Student: The target is a DUF4364 domain-containing protein from Caldanaerobius, and the sequence may be one domain of it: MISNTQELAENKLLILYVLQRAGLPLSNEQITEIMLDTECMNYFLLQQFLGELQNSEHIFFDTQKSCYYITPKGTNTLNLFLHLIDEDKKKRLDKYIVINRERFKRELQITSDYKQVAKDQFVVTCKVEENNITLIELKLNVVSKEQAKLLCSNWNHKAQKIYANVIKELTENDT
The starting binder is a 63-residue minibinder: MTEEQKELLAPFLDGLGKMQKDHLRRVKAKGLSKEESNEEISIGMDFFQELYDSFMRQLAAMN

Folding the sequences together gives this model.
């Protein structure tokens, strides 16, 4: 599909707008959720434009945290061309971001995943990060996919309690 | 060869030119210092270059 000039400009500015209005970094999945649920951009154009904006240094992708940041260049560009974004799209995006900002923040703070590394061997990685500081990261070996899924699911609800218990055990006197 | 591509490029460049003229007009209307004006003009022209590069990638992908 070939974009006209106005569509191309607006779509790239919309990505910058989302990152600026969120006021925190966002994962690819979070940006995708925002764009699809507000009907501002289709998935394939979004992925293409994320790559192009990264190459032009309007946004930055942190490979360790798997999230996008708007750069100073991106902020300056957005501020200059904010008027090129349709006002209805701004309203839909503003509303969605305000409602969901705290959830997006929590999703970046408490993460888990698993990876099969051999037959009957899965590595589960569980992490809590707060204010750009990793509080705890666990790598656990399990023998089944079902166990790996269970650990990830439980981490999602229990991560802070687990962290607190680990700290408690490591700081308590030997009694 | 690329007659279809040339026919798509012409209206894109026309739209880009309109954006460039509007940008220069908006910067001029702010009454900024010479240094501030040059900086804002440059930021906008960098963005227009990125739009041009992005469009050229779309044209290249048509086949």
């Amino acid at each position: 599909m070939i974009s006209n000039t106005q569509e191309l400009a607006e779509n790239k500015l919309l990505i910058l707008y989302v990152l600026q209005r969120a006021g925190l970094p966002l994962s690819n999945e979070q940006i995708t959720e925002i764009m699809l649920d507000t009907e501002c951009m289709n998935y394939f154009l979004l992925q293409q434009f994320l790559g192009e904006l990264q190459n032009s240094e309007h946004i930055f992708f942190d490979t360790q945290k798997s999230c996008y940041y708007i750069t100073p260049k991106g902020t300056n560009t957005l501020n200059l061309f904010l008027h090129l974004i349709d006002e209805d799209k701004k309203k839909r995006l503003d509303k969605y971001i305000v409602i969901n900002r705290e959830r997006f923040k929590r999703e970046l703070q408490i993460t888990s995943d698993y990876k099969q590394v051999a037959k009957d061997q899965f590595v589960v990685t569980c992490k809590v990060e707060e204010n750009n500081i990793t509080l705890i990261e666990l790598k656990l070996n399990v023998v089944s996919k079902e166990q790996a899924k269970l650990l990830c699911s439980n981490w999602n609800h229990k991560a802070q309690k687990i962290y607190a218990n680990v700290i408690k055990e490591l700081t308590e006197n030997d009694t | 060869m690329t007659e279809e591509q040339k026919e798509l490029l012409a209206p894109f460049l026309d739209g880009l030119g309109k954006m460039q003229k509007d940008h220069l007009r908006r910067v001029k209307a702010k009454g900024l210092s010479k240094e501030e004006s040059n900086e804002e003009i440059s930021i906008g022209m960098d963005f227009f270059q990125e739009l041009y590069d992005s469009f050229m990638r779309q044209l290249a992908a048509m086949n």
Every structure and every binding effect discussed here is computed; none has been measured.

Round one is L51V. L51 sits on the binder's helix 2 and packs against the target's L8 and A9. Valine is also greasy, only smaller. What happens?

Tutor: Predicted affinity decreases, and by a lot, so the starting design remains the current lead. The model gives no reliable placement for V51, so its new contacts can't be read. A likely reason is size: valine has less side chain to fill the space beside the target's L8 and A9.

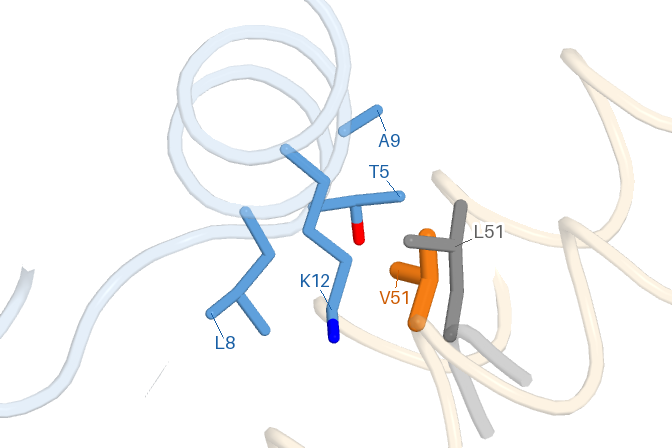
Close-up of the binder's L51V, with the old side chain in gray, the new one in orange and the target's T5, L8, A9 and K12 in blue. Only one of the repeated predictions is pictured each time, with dashes for its possible hydrogen bonds; the text goes by what most predictions agree on, which may be fewer bonds.

Student: Next is F55Q, also on helix 2. F55 rests its ring on the target's I2. Does a polar glutamine work there?

Tutor: It comes out level with the lead in the prediction, so the edit isn't carried forward. Q55 makes only slight contact with the target's I2, S3 and L8. Nearby, the binder's S54 loses its hydrogen bond to K12, while Q58 loses its packing on I2 and its bond to the backbone of S3. The contacts don't show what makes up for those losses.

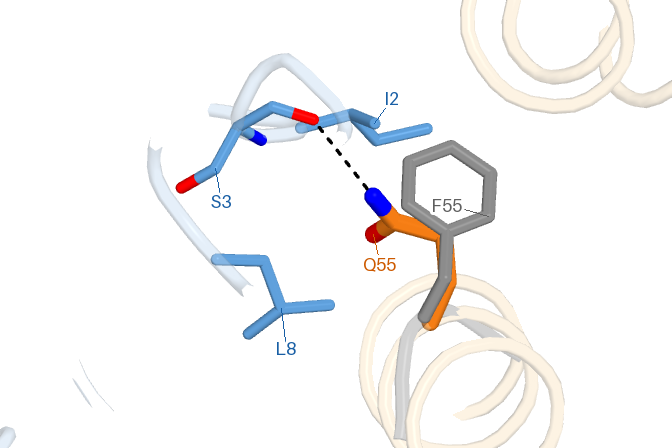
Close-up of the binder's F55Q with the target's I2, S3 and L8.

Student: Now F12L, on helix 1. F12 packs against the target's T5 and L8, and its own backbone hydrogen-bonds to T5. Leucine is still hydrophobic, so is the ring needed?

Tutor: The ring seems to matter: predicted binding is much weaker, and F12 stays. L12 has no trustworthy modelled position, so the fate of the T5 bond is unknown. The inference is that leucine can't replace the broad, flat surface of an aromatic ring.

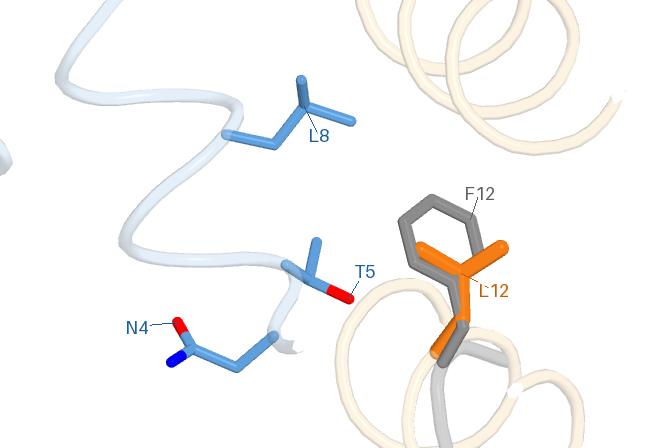
Close-up of the binder's F12L with the target's N4, T5 and L8.

Student: Back to position 51 with L51I. Leucine and isoleucine have the same number of atoms, and the leucine lies against the target's L8 and A9. Is that swap neutral?

Tutor: No, it is computed to be unfavorable, a plain loss though not as severe as valine's. The lead keeps L51. Again the new residue can't be placed with confidence. Since isoleucine matches leucine in bulk, shape probably counts as well as size: both rejected residues branch right next to the backbone, and leucine doesn't.

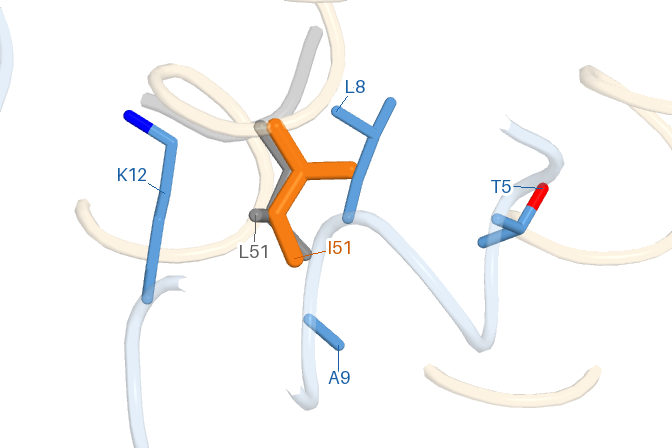
Close-up of the binder's L51I with the target's T5, L8, A9 and K12.

Student: G15Q puts a long polar side chain on helix 1, where glycine has none. G15 only grazes the target's T5. Is there room for more?

Tutor: Apparently not. G15Q comes out behind in the prediction, by a clear margin, and the glycine stays. The model doesn't settle on a position for Q15. Glycine's lack of a side chain probably lets the helix sit close to the target here, and glutamine would take up that space.

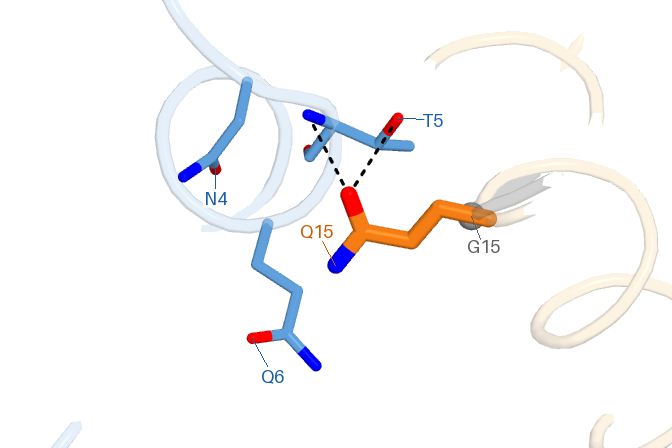
Close-up of the binder's G15Q with the target's N4, T5 and Q6.

Student: R26L is next. On helix 1, R26 packs against the target's H83 and hydrogen-bonds to it. Leucine can't make that bond. How much does it cost?

Tutor: Almost nothing, it seems: predicted affinity is about the same. The lead is unchanged and keeps R26. L26 makes only light contact with H83, and the binder's M19 no longer packs on the target's Q6. The hydrogen bond to H83 therefore looks like a minor contributor, perhaps because it is a polar contact that water can largely replace.

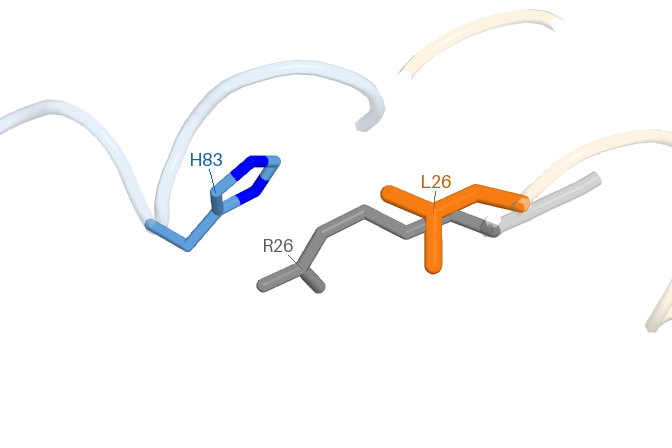
Close-up of the binder's R26L with the target's H83.

Student: Then R57K, on helix 2. R57 packs on the target's E52 and forms a salt bridge with it, though it also lies near K12, which has the same charge. Lysine keeps the positive charge. Is that enough?

Tutor: Charge alone doesn't appear to be enough. Predicted binding is plainly weaker, so R57 is retained. K57 has no dependable modelled pose, so whether it still pairs with E52 can't be said. One plausible reason is that arginine's larger charged group offers more surface for packing and pairing with the glutamate.

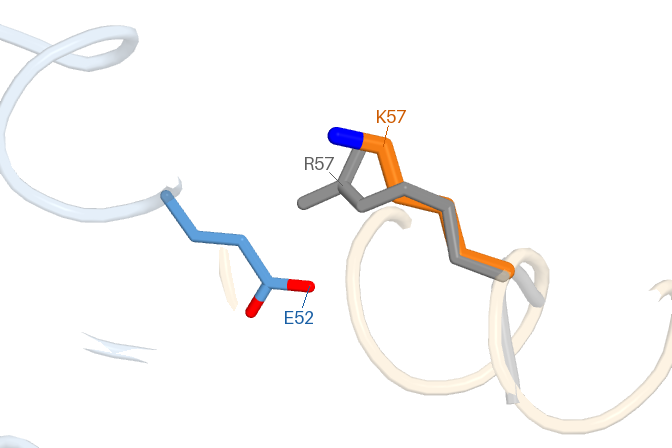
Close-up of the binder's R57K with the target's E52.

Student: Position 12 again, this time F12V. The phenylalanine still packs on the target's T5 and L8, with its backbone bonded to T5. Valine is smaller than the leucine tried before. Is it worse still?

Tutor: It is worse than the lead, but the predicted drop is plain rather than large, so it is milder than leucine's. F12 stays. V12's contacts are uncertain too. Size alone would have put valine below leucine, so the safer inference is the one that fits both: each loses the aromatic ring.

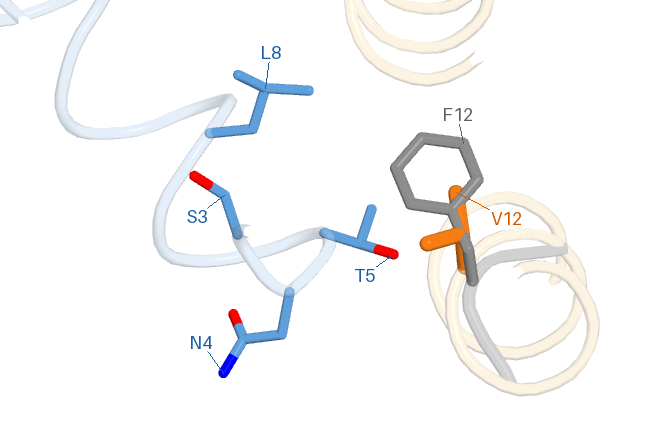
Close-up of the binder's F12V, the variant laid onto the earlier design's pose, with the target's S3, N4, T5 and L8.

Student: D22N changes very little in size. D22, on helix 1, just brushes the target's H83. Does removing its negative charge matter?

Tutor: It is computed to be strongly unfavorable, and the aspartate stays in the lead. N22 isn't placed reliably. Because the two side chains are nearly the same size, the missing charge is the natural suspect, but so slight a contact with H83 doesn't explain so large an effect.

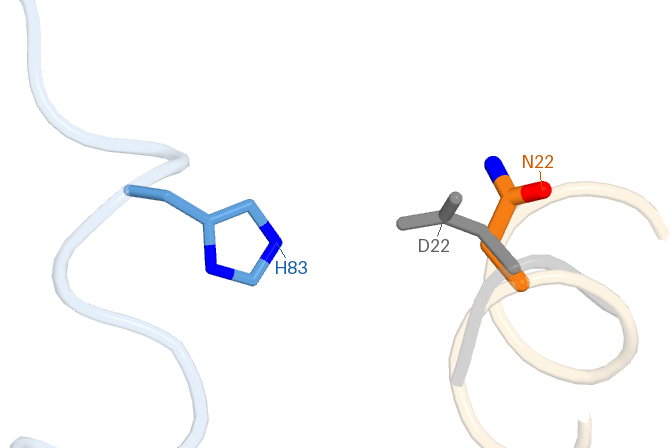
Close-up of the binder's D22N with the target's H83.

Student: G15R returns to the glycine that grazes the target's T5, now with a long, positively charged side chain. How does it compare with glutamine?

Tutor: The predicted loss is larger: affinity falls far below the lead's, and G15 remains. R15 has no settled position in the model. Both replacements point to the same inference, that this spot is too tight for a long side chain, and arginine is the bulkier of the two.

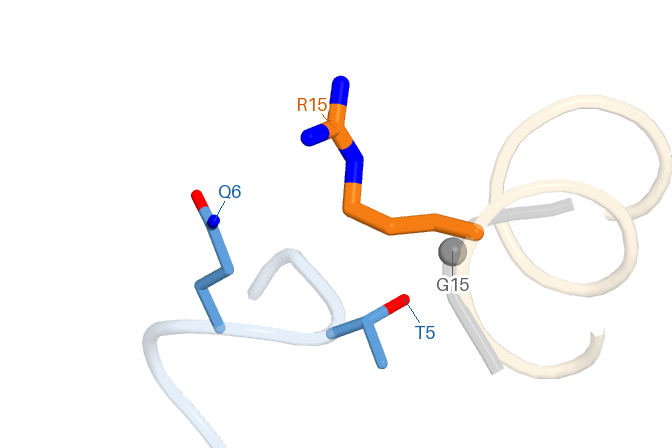
Close-up of the binder's G15R with the target's T5 and Q6.

Student: K28E reverses a charge at the far end of helix 1. K28 has no steady contact with the target. Can an edit out there do anything?

Tutor: It does a great deal here. Predicted affinity increases by a large margin, and K28E joins the current lead. Yet E28 has no steady target contact either, and the only recorded change is that the binder's S54 loses its hydrogen bond to the target's K12. The contacts don't account for the gain. The charge reversal may act at longer range or within the binder itself.

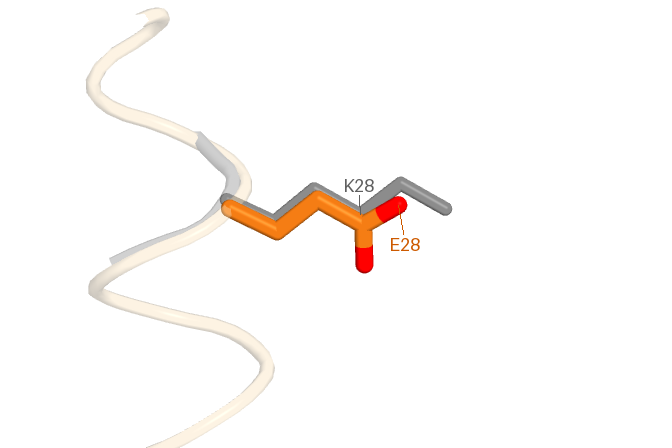
Close-up of the binder's K28E, with no target residue close enough to be drawn.

Student: With E28 in place, F47Y adds a single hydroxyl on helix 2. F47 is surrounded by the target's A9, L13, T77 and F81. Could the hydroxyl find a partner?

Tutor: It finds one, and still the edit comes out far behind in the prediction. F47 stays. Y47 keeps all four contacts, adds packing on K12 and hydrogen-bonds to the backbone of A9. The binder's M19 does lose its packing on the target's L84. The likely cost is placing a polar group in a mostly greasy pocket, a reminder that more contacts don't always mean better predicted binding.

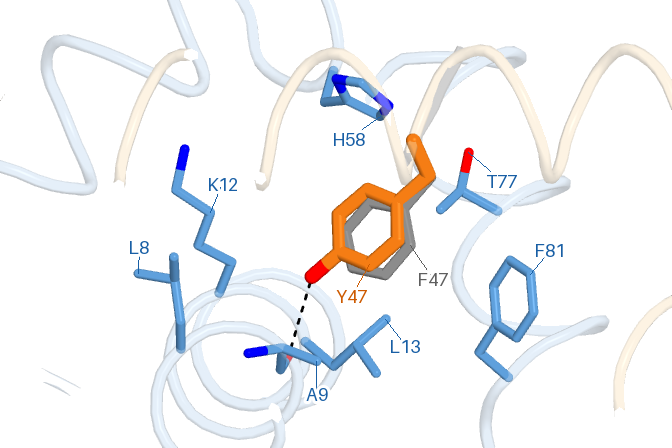
Close-up of the binder's F47Y with the target's L8, A9, K12, L13, H58, T77 and F81.

Student: F55V is next. F55 packs on the target's I2, and glutamine held level there. Does a small greasy residue do as well?

Tutor: No, predicted binding is plainly weaker, and F55 is kept. V55 still packs on I2, the binder's L59 now does too, and F47 picks up K12. But Q58 loses both of its hydrogen bonds to the target's S3, and M62 leaves I2. With glutamine, Q58 lost only one of those bonds, so the loss of both may be what hurts, though that round was run before K28E.

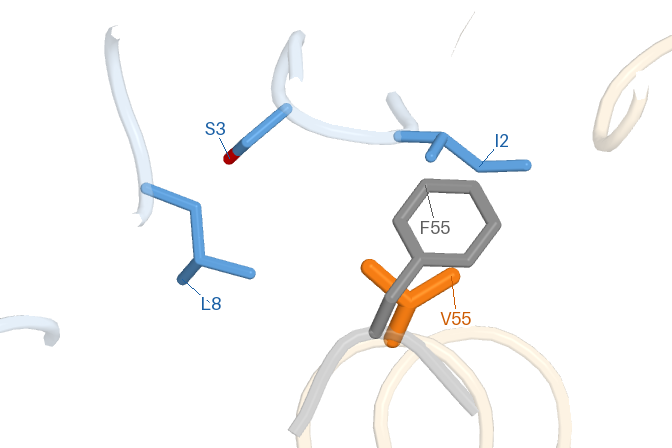
Close-up of the binder's F55V with the target's I2, S3 and L8.

Student: P11A sits on helix 1, where the proline only skims the target's T5. What does alanine change?

Tutor: Little at the interface, but it comes out ahead in the prediction by a clear margin. The lead now carries K28E/P11A. A11 touches T5 as lightly as the proline did, so the gain probably lies in the binder itself: alanine suits a helix, whereas proline tends to disrupt one.

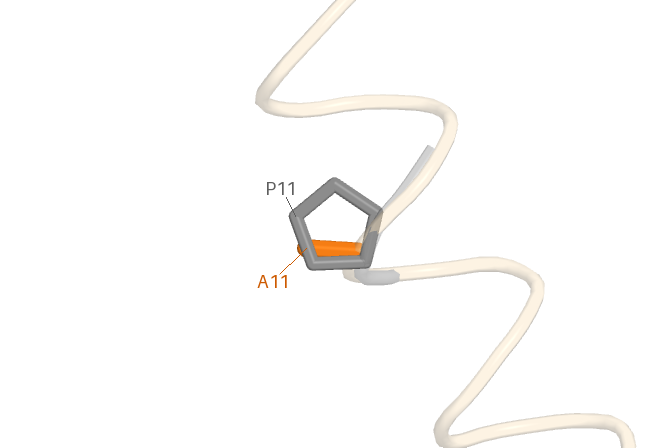
Close-up of the binder's P11A, with no target residue close enough to be drawn.

Student: Now E50L, on helix 2. E50 forms a salt bridge with the target's K12 and packs on K12 and S56, but it also sits near E52, which shares its negative charge. Leucine gives up both the attraction and the repulsion. Which matters more?

Tutor: The trade is computed to be favorable, a clear gain, and the lead becomes K28E/P11A/E50L. L50 packs on K12 and E52. The binder's S54 regains its hydrogen bond to K12, and R57 no longer sits close to that lysine. Relief from the repulsion with E52 probably outweighs the lost salt bridge.

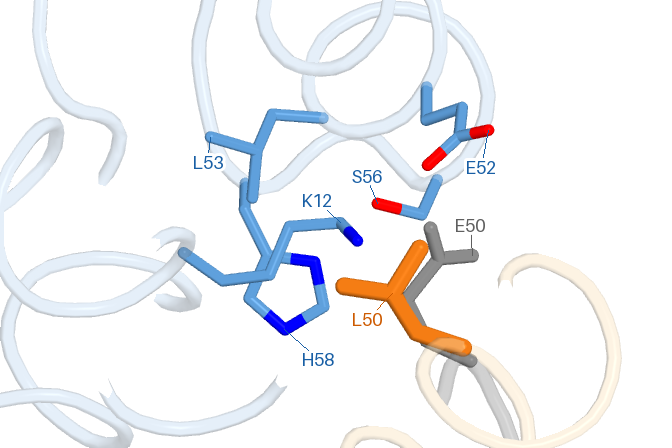
Close-up of the binder's E50L with the target's K12, E52, L53, S56 and H58.

Student: I43Y is on helix 2 as well. I43 packs on the target's N76, T77 and L80. Tyrosine brings a ring and a hydroxyl. Does that help?

Tutor: Predicted affinity hardly moves, so the lead keeps I43. Y43 packs on K73 and N76 and hydrogen-bonds to N76, but its packing on T77 and L80 is gone. The new polar contact and the lost greasy ones seem roughly to cancel.

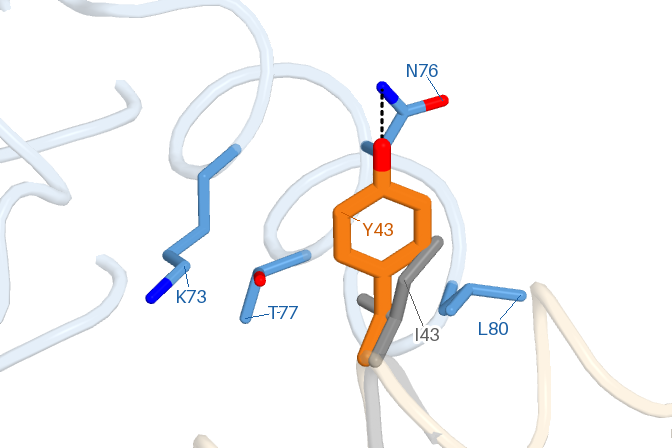
Close-up of the binder's I43Y with the target's K73, N76, T77 and L80.

Student: K21I swaps a charged lysine on helix 1 for a greasy residue. K21 has no steady target contact. Does it behave like K28E?

Tutor: It doesn't. Predicted binding is essentially unchanged, and K21 stays. I21 has no steady contact with the target either, which fits a neutral result.

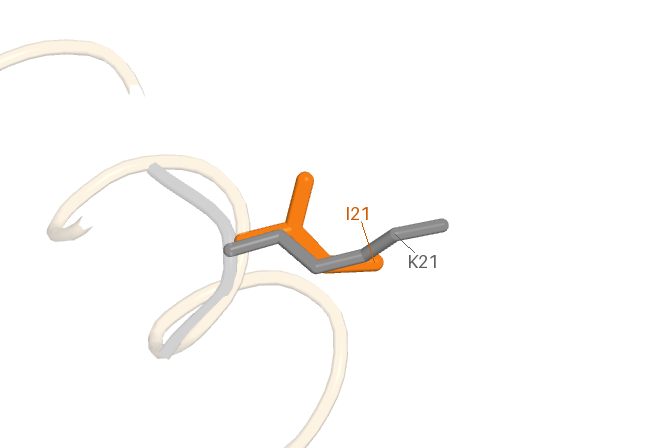
Close-up of the binder's K21I, with no target residue close enough to be drawn.

Student: So where does the lead end up?

Tutor: That was the last round, so the best design is the start plus K28E/P11A/E50L, with predicted affinity far above the starting design's. Its sequence is: MTEEQKELLAAFLDGLGKMQKDHLRRVEAKGLSKEESNEEISIGMDFFQLLYDSFMRQLAAMN

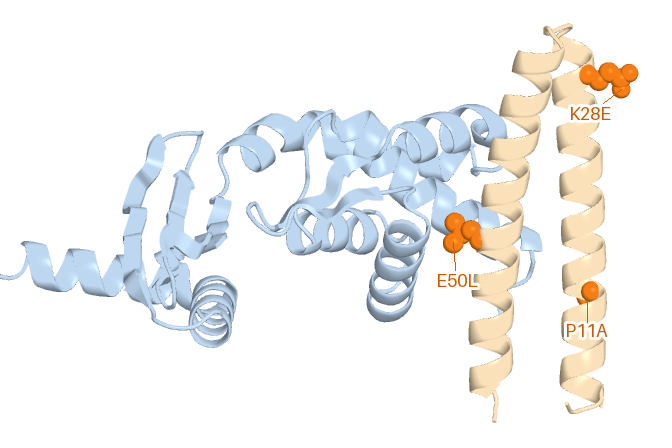
The whole final complex, with the target in pale blue, the binder in pale orange and the side chains that differ from the start as orange spheres.

Student: What does this target want from a binder?

Tutor: The predictions favor a greasy core with well-matched shapes. At binder position 47, that means phenylalanine among the target's A9, L13, T77 and F81, without tyrosine's hydroxyl. Position 12 wants an aromatic ring by T5, since leucine and valine both lose. Position 51 wants leucine beside L8 and A9, not a residue branched next to the backbone.

Position 15 should stay glycine, because both long side chains tried there are unfavorable. Around the target's K12 and E52, the predictions favor arginine at 57 and leucine at 50, and advise against a negative charge facing E52.

Other positions are more forgiving. At 55, phenylalanine and glutamine score alike but valine falls behind, so greasiness alone isn't the rule. Position 43 accepts isoleucine or tyrosine, and 26 accepts arginine or leucine.

Some lessons lie away from the contacts. Alanine beats proline at 11, glutamate beats lysine at 28, and aspartate should stay at 22, but the contacts explain none of these. K21I shows that removing a positive charge isn't a general remedy. Whether any of these designs really binds remains unknown.